Binding of a Nanobody to a PilZ Domain-Containing Protein

Target, a PilZ domain-containing protein from Acidobacteriota: MEQRAQRRTKAMIPVRLSGTDARGEIFEETLEAQDVSRRGLSVLTRRDLAVSSTISIVIPGRGRFQPGQGPSDFLVDATVVRVEKSGDLNRIALRFVGATLATYSAETV

Starting nanobody, numbered sequentially like the target: EVQLVESGGGLVQTGDSLRLSCAASGSDSIITLMAWFRQAPGKQRELVARVGMQGSTDYADFAKVRFTISRDTAKQTVYLQMSSLRPEDTAVYYCAVAADSTAYWGQGTQVTVSS

All structures and binding outcomes here were predicted from modeled complexes rather than measured.

The first mutant, S56H/A98I/S101L, changed binder residues that touched the target's Asp77, Ile26 and Glu28, respectively. Relative to the starting nanobody, which served as the template, it greatly weakened the predicted association. The larger side chains reached more of the target, but His56 lacked serine's side-chain hydrogen bond to Asp77, and the binder's Asp100 lost its backbone bond to Glu28. The added packing apparently did not compensate.

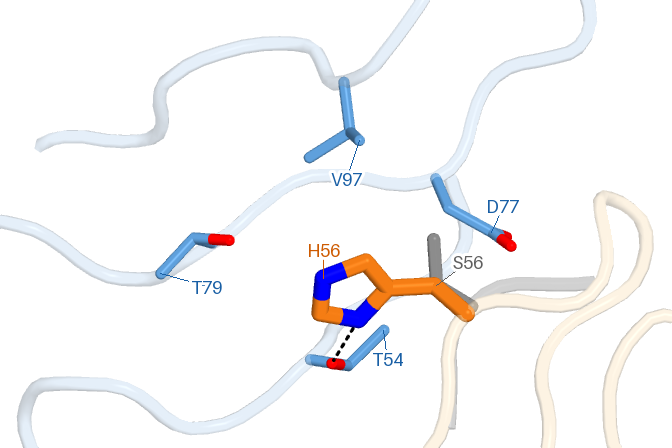
S56H near target Thr54 and Asp77, with the old side chain gray, the new one orange and target residues blue. Throughout, dashed lines are the polar contacts of just the one model drawn; the text counts only contacts that most of the models share.

G52R/S101T/A103F replaced a glycine that grazed target Ser56 and Asp77, the serine bonded to Glu28, and an alanine against Ile26. Placed in the template, these edits shifted predicted binding very unfavorably. No reliable complex emerged, perhaps because arginine and phenylalanine overfilled spaces suited to small residues.

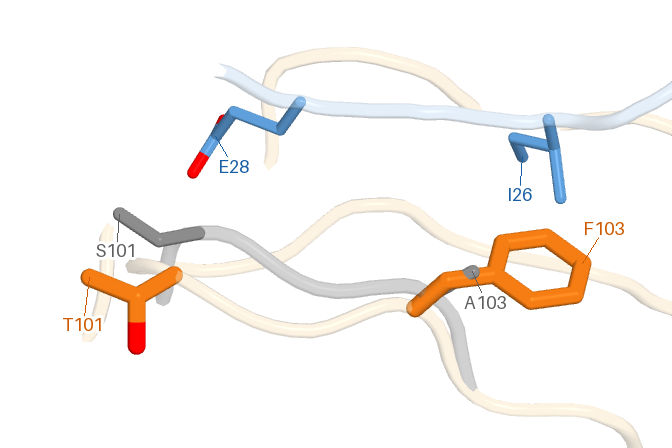
A103F and S101T, laid onto the template's pose, with target Ile26 and Glu28.

In G55H/A96Y/V97Y, the glycine had made a backbone bond to target Asp77, the alanine had packed against Ile26, and the valine had brushed it. The mutant showed a large loss of predicted affinity. Its placement was uncertain, and crowding by the new rings was a plausible cause.

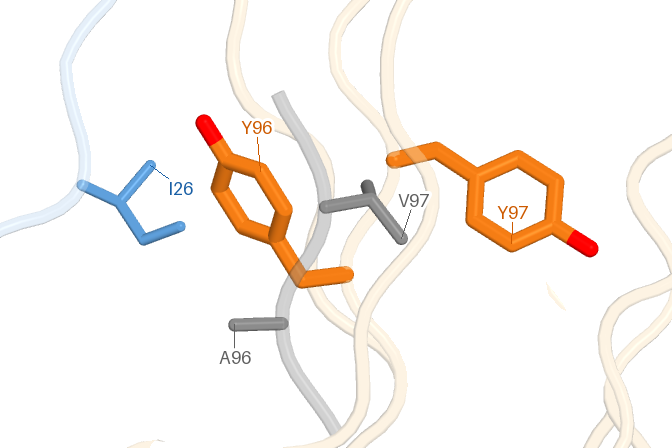
A96Y and V97Y with target Ile26.

G55K/S56R/A96D put positive charges in place of two residues bonded to target Asp77, and a negative charge in place of an alanine against Ile26. According to the prediction, the binder became much worse at holding the target. It found no dependable pose. Any attraction to Asp77 may have been outweighed by disturbing the CDR2 loop or burying a charge beside isoleucine.

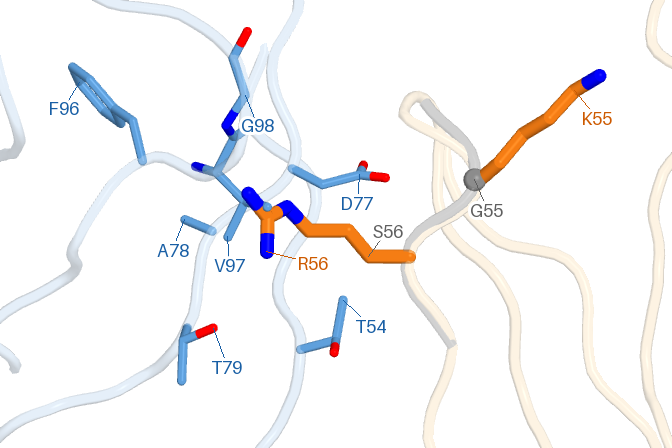
S56R and G55K, laid onto the template's pose, near target Thr54, Asp77 and Thr79.

L33I/A96L/A99V altered a leucine lying on target Gly19 and Ile26, the same alanine, and another alanine just reaching Glu28. These hydrophobic edits sharply weakened the predicted association, again without a convincing pose. Tyrosine, aspartate and leucine at binder position 96 had all accompanied this result, suggesting limited room there.

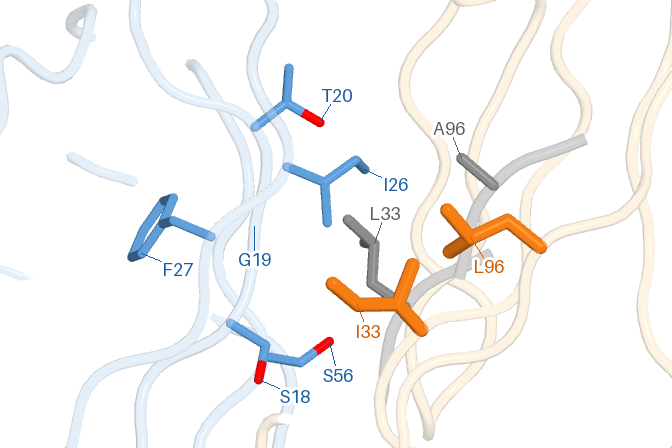
L33I and A96L with target Ser18, Gly19 and Ile26.

R50E/D58L/V97L changed an arginine bonded to target Thr20, an aspartate bonded to the backbone of Thr54, and the valine near Ile26. Predicted binding stayed about where it was, and the template was kept. The binder's Glu50 still bonded to Thr20, while its Leu58 packed against target Ser53. Neither original charge seemed essential.

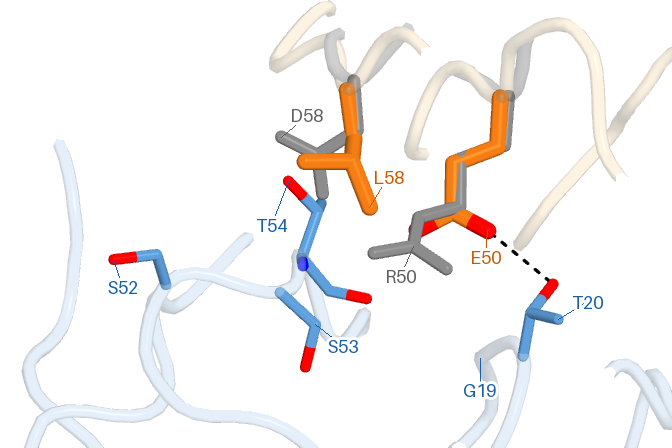
R50E and D58L with target Thr20, Ser53 and Thr54.

D58A/D100S/S101Y replaced the aspartate at target Thr54 and both residues making backbone bonds to Glu28. The mutant showed a steep fall in predicted affinity. Those backbone bonds survived, and the tyrosine reached target Arg16 and Glu29, but binder Ala58 made no lasting contact. The binder's Ala98 and Trp105 also left Ile26, a likely cost in hydrophobic packing.

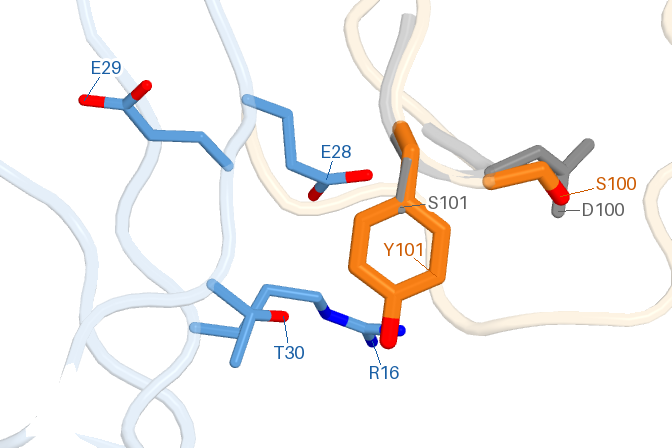
S101Y and D100S with target Arg16, Glu28 and Glu29.

I30L/M53V/Q54L changed an isoleucine against target Leu75, a methionine spanning Ser56 to Val58 and Leu75, and a glutamine on Val76 and Asp77. The binder was predicted to hold the target about as well as before, and the edits were not adopted. Valine covered less surface than methionine, but the backbone bonds to target Ser56 and Asp77 persisted and probably mattered more than side-chain reach.

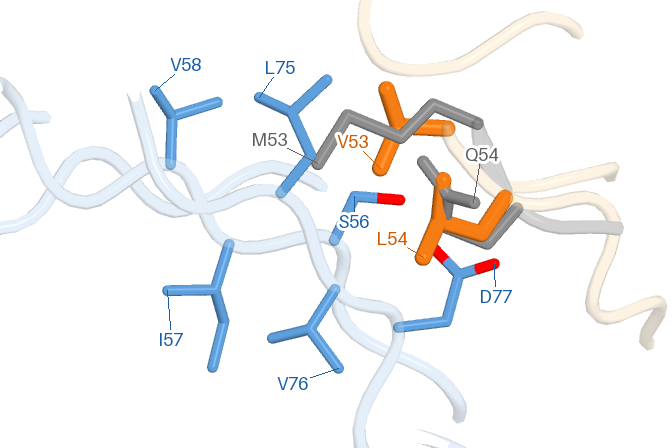
M53V and Q54L with target Ser56, Leu75, Val76 and Asp77.

In T32R/D58N/S101R, the threonine had bonded to target Ser18, Glu28 and Ser56, the aspartate to Thr54, and the serine to Glu28. The edits greatly weakened the predicted association. Asparagine and the arginine at 101 preserved their predecessors' bonds. The binder's Arg32 formed a salt bridge with Glu28 but lost the Ser18 bond and approached the target's Arg16, whose like charge may have offset the bridge.

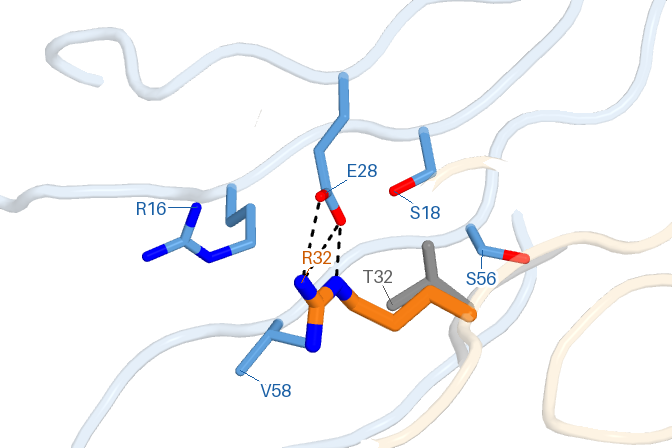
T32R with target Arg16, Ser18 and Glu28.

L33F/S56T/A103V enlarged the leucine on target Gly19 and Ile26, the serine at Asp77, and an alanine on Ile26. Predicted binding shifted unfavorably. All three kept their partners, but binder Met53 lost its backbone bond to target Ser56 and its packing on Ile57, and binder Arg50 packed less on Thr20. The extra bulk may have displaced CDR2.

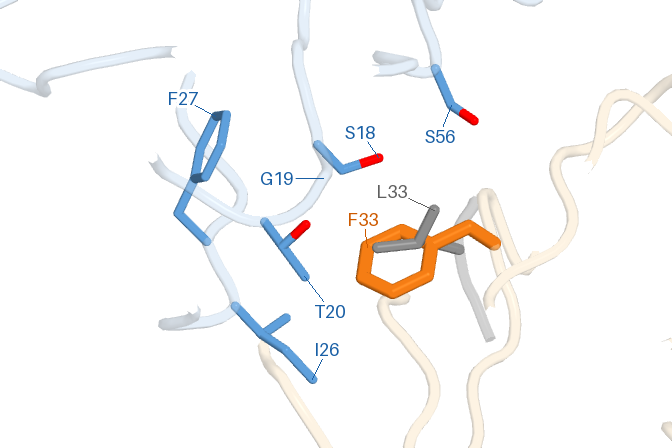
L33F with target Ser18, Gly19 and Ile26.

L33Y/D58E/A98L changed that leucine, the aspartate at target Thr54, and another alanine on Ile26. The mutant showed essentially no change in predicted affinity and was set aside. Tyrosine added a hydrogen bond to target Thr20, glutamate retained the Thr54 bond, and the new leucine reached Glu28. These gains seemed to balance the loss of one bond each to Asp77 and Glu28.

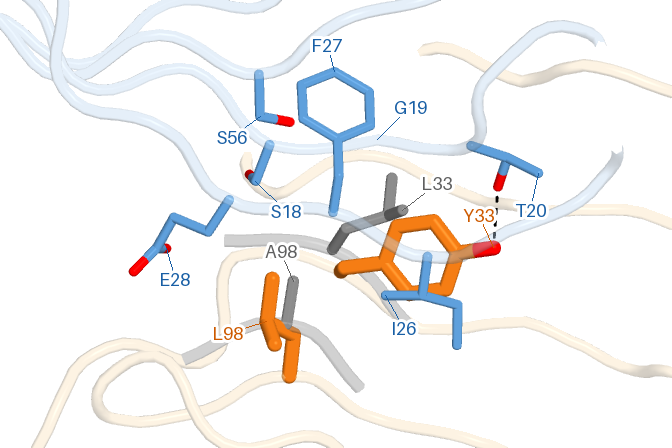
L33Y and A98L with target Thr20, Ile26 and Glu28.

L33Y/G52H/G55R combined the same tyrosine with replacements of the glycine near target Ser56 and the glycine bonded to Asp77. The prediction made this binder far worse at holding the target. Histidine bonded to target Thr54 and Ser56, but binder positions 53 and 55 lost their backbone bonds to Asp77. Since the tyrosine had been tolerated before, the glycine edits were the likelier cause.

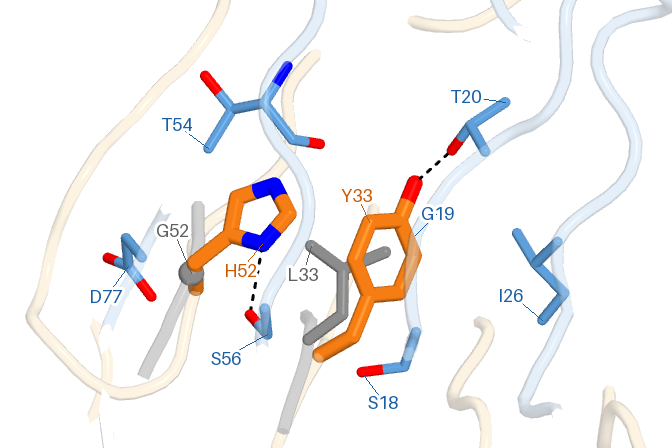
L33Y and G52H with target Thr20, Ile26, Thr54 and Ser56.

I30L/D58I/T102R replaced the isoleucine on target Leu75, the aspartate at Thr54, and a threonine at the edge of Glu28. It strengthened the predicted association and became the template. Binder Leu30 made a backbone bond to Arg16, and binder Ser101 gained a bond to target Thr30. However, the new isoleucine and arginine made only glancing contact, and backbone bonds to target Ser56 were lost, so the contacts did not clearly explain the gain.

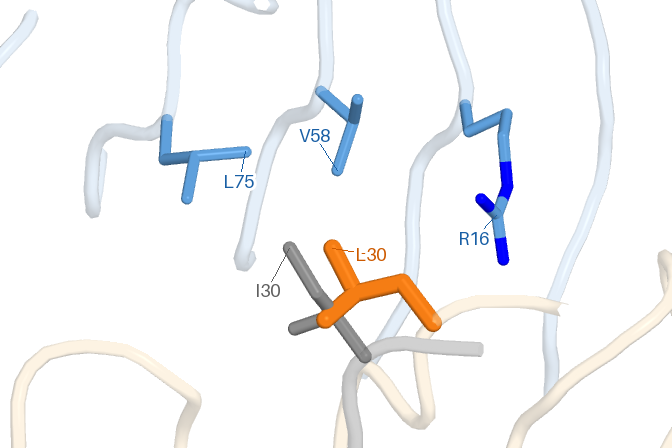
I30L with target Arg16, Val58 and Leu75.

L30Y/L33M/A98R changed the leucine bonded to target Arg16 and two residues packed on Ile26. In the new template, these edits shifted predicted binding very unfavorably. The binder adopted a different pose, with its Arg98 against target Val109 and its Tyr30 lacking a stable partner. A long, charged side chain probably suited the Ile26 patch poorly.

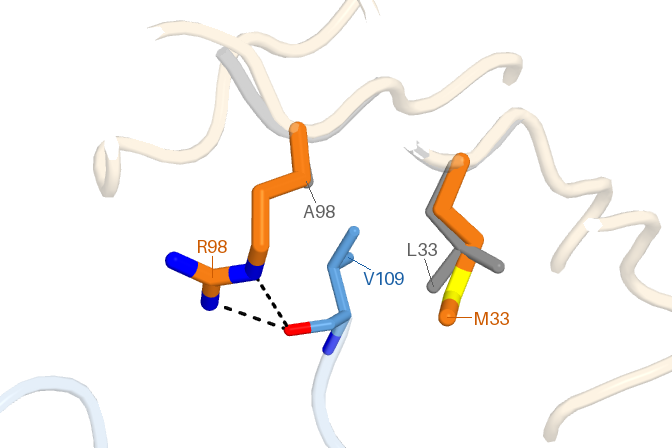
A98R and L33M near target Val109, with the template laid onto the mutant's pose.

In R50F/I58V/S101F, the arginine had contacted target Gly19, Thr20 and Thr54, the isoleucine had grazed Thr54, and the serine had bonded to Glu28 and Thr30. The mutant showed a large loss of predicted affinity. The phenylalanines packed against the target but could not form side-chain hydrogen bonds. Binder residues 33, 96 and 98 also left Ile26, which probably outweighed the regained bonds to target Ser56.

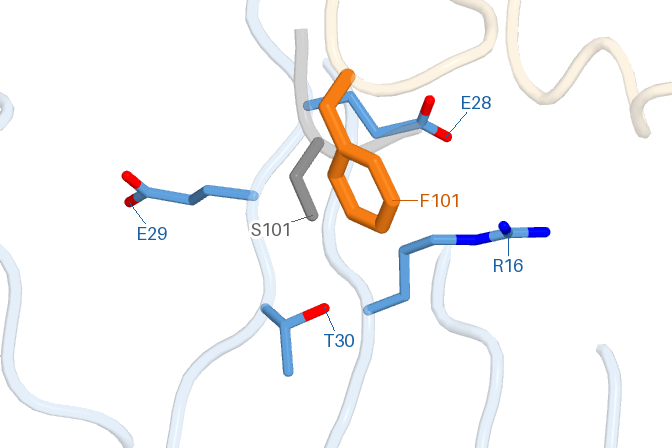
S101F with target Arg16, Glu28, Glu29 and Thr30.

L33V/M53V/Q54A shortened the leucine on target Gly19 and Ile26, the methionine on Val58 and Leu75, and the glutamine on Leu75 and Asp77. The binder was predicted to hold the target better and became the template. Its Val33 rested on Ser18, and its residues 53 to 56 all made backbone bonds to Asp77. Smaller side chains may have let CDR2 settle closer, although no single edit could be credited.

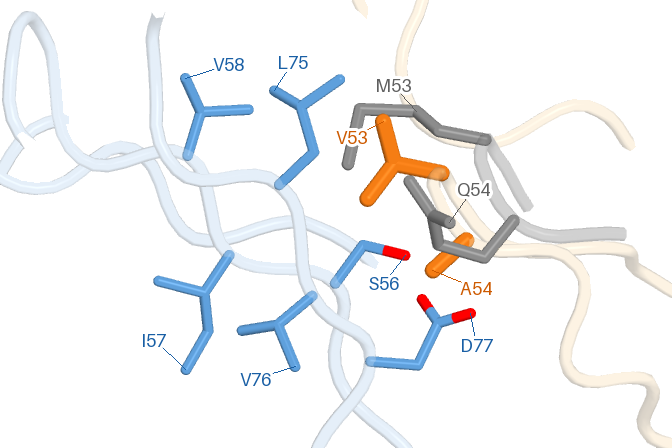
M53V and Q54A with target Ser56, Leu75, Val76 and Asp77.

T32N/I58T/A103W replaced the threonine bonded to target Ser18 and Glu28, the isoleucine now packed on Thr54, and an alanine on Ile26. It greatly weakened the predicted association. No trustworthy pose was obtained. Like phenylalanine earlier, tryptophan may have been too large for position 103, and asparagine may not have reproduced threonine's bonding geometry.

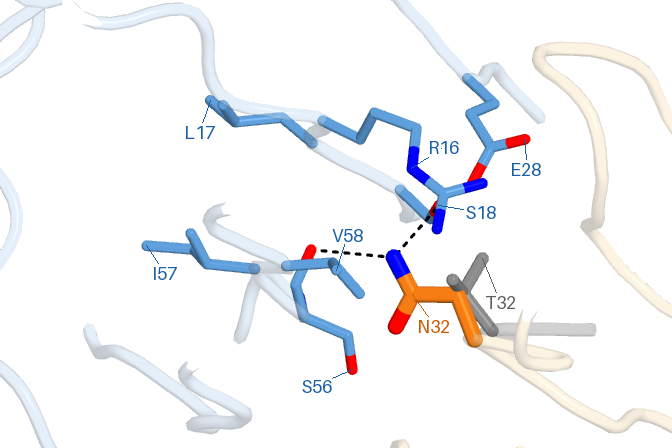
T32N with target Arg16, Ser18 and Glu28.

L30I/V53F/A54R changed the leucine at target Arg16 and Leu75, the valine on Ser56, Leu75 and Val76, and the alanine on Val76 and Asp77. Predicted binding shifted strongly for the worse. Isoleucine kept leucine's contacts, but phenylalanine lost the backbone bond to Asp77, and arginine formed no salt bridge with it. Bonds to target Glu28 and Thr30 also disappeared, suggesting that bulk in CDR2 unsettled the wider interface.

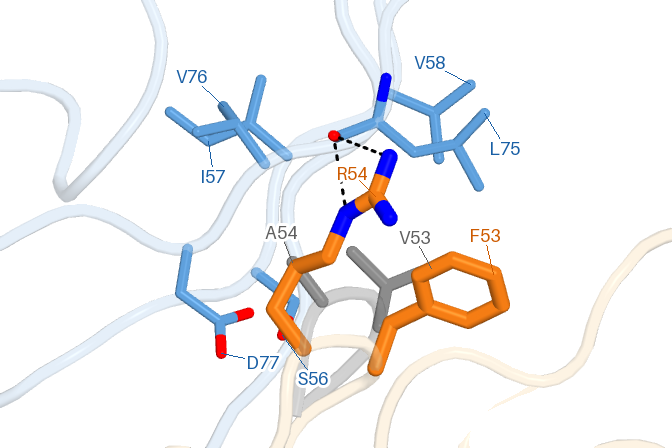
V53F and A54R with target Ser56, Leu75, Val76 and Asp77.

The best design carried I30L/L33V/M53V/Q54A/D58I/T102R. It had a confidently modeled interface and was predicted to bind far better than the starting nanobody.

Its sequence was: EVQLVESGGGLVQTGDSLRLSCAASGSDSLITVMAWFRQAPGKQRELVARVGVAGSTIYADFAKVRFTISRDTAKQTVYLQMSSLRPEDTAVYYCAVAADSRAYWGQGTQVTVSS

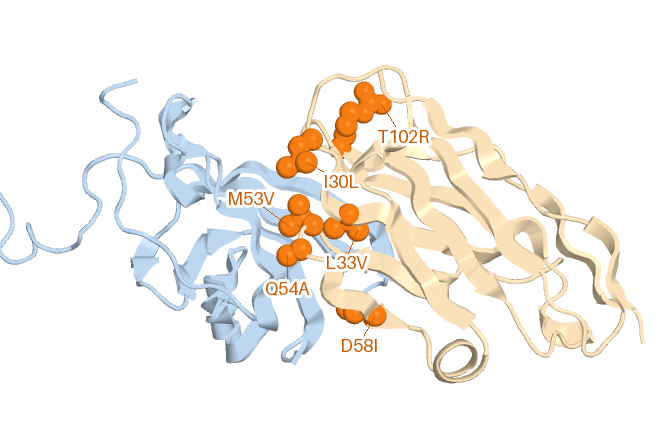
The final complex, with the target pale blue, the binder pale orange and the changed side chains as orange spheres.

The predictions favored a close fit to the target's strands. At target Asp77 and Ser56, they favored backbone bonds from a compact CDR2, with glycines at binder positions 52 and 55, valine at 53, alanine at 54 and serine at 56. Target Ile26 was best covered by alanines at binder positions 96, 98 and 103 alongside framework Phe37 and Trp105, although leucine was tolerated at 98. Small hydroxyl side chains suited the polar surface, with binder Thr32 at Ser18 and Glu28, and binder Ser101 at Glu28 and target Thr30. Aliphatic residues at binder positions 30, 33 and 58 met target Leu75, Ser18 and Thr54, while binder Leu47 and Arg50 covered Thr20.

The predictions disfavored mutants that replaced the CDR2 glycines, enlarged positions 96, 101 or 103, set a charge against Ile26, or brought arginine close to target Arg16. Because edits always came in groups, these preferences remained inferences, but added contacts generally did not repay the loss of packing on Ile26 or of bonds to Asp77.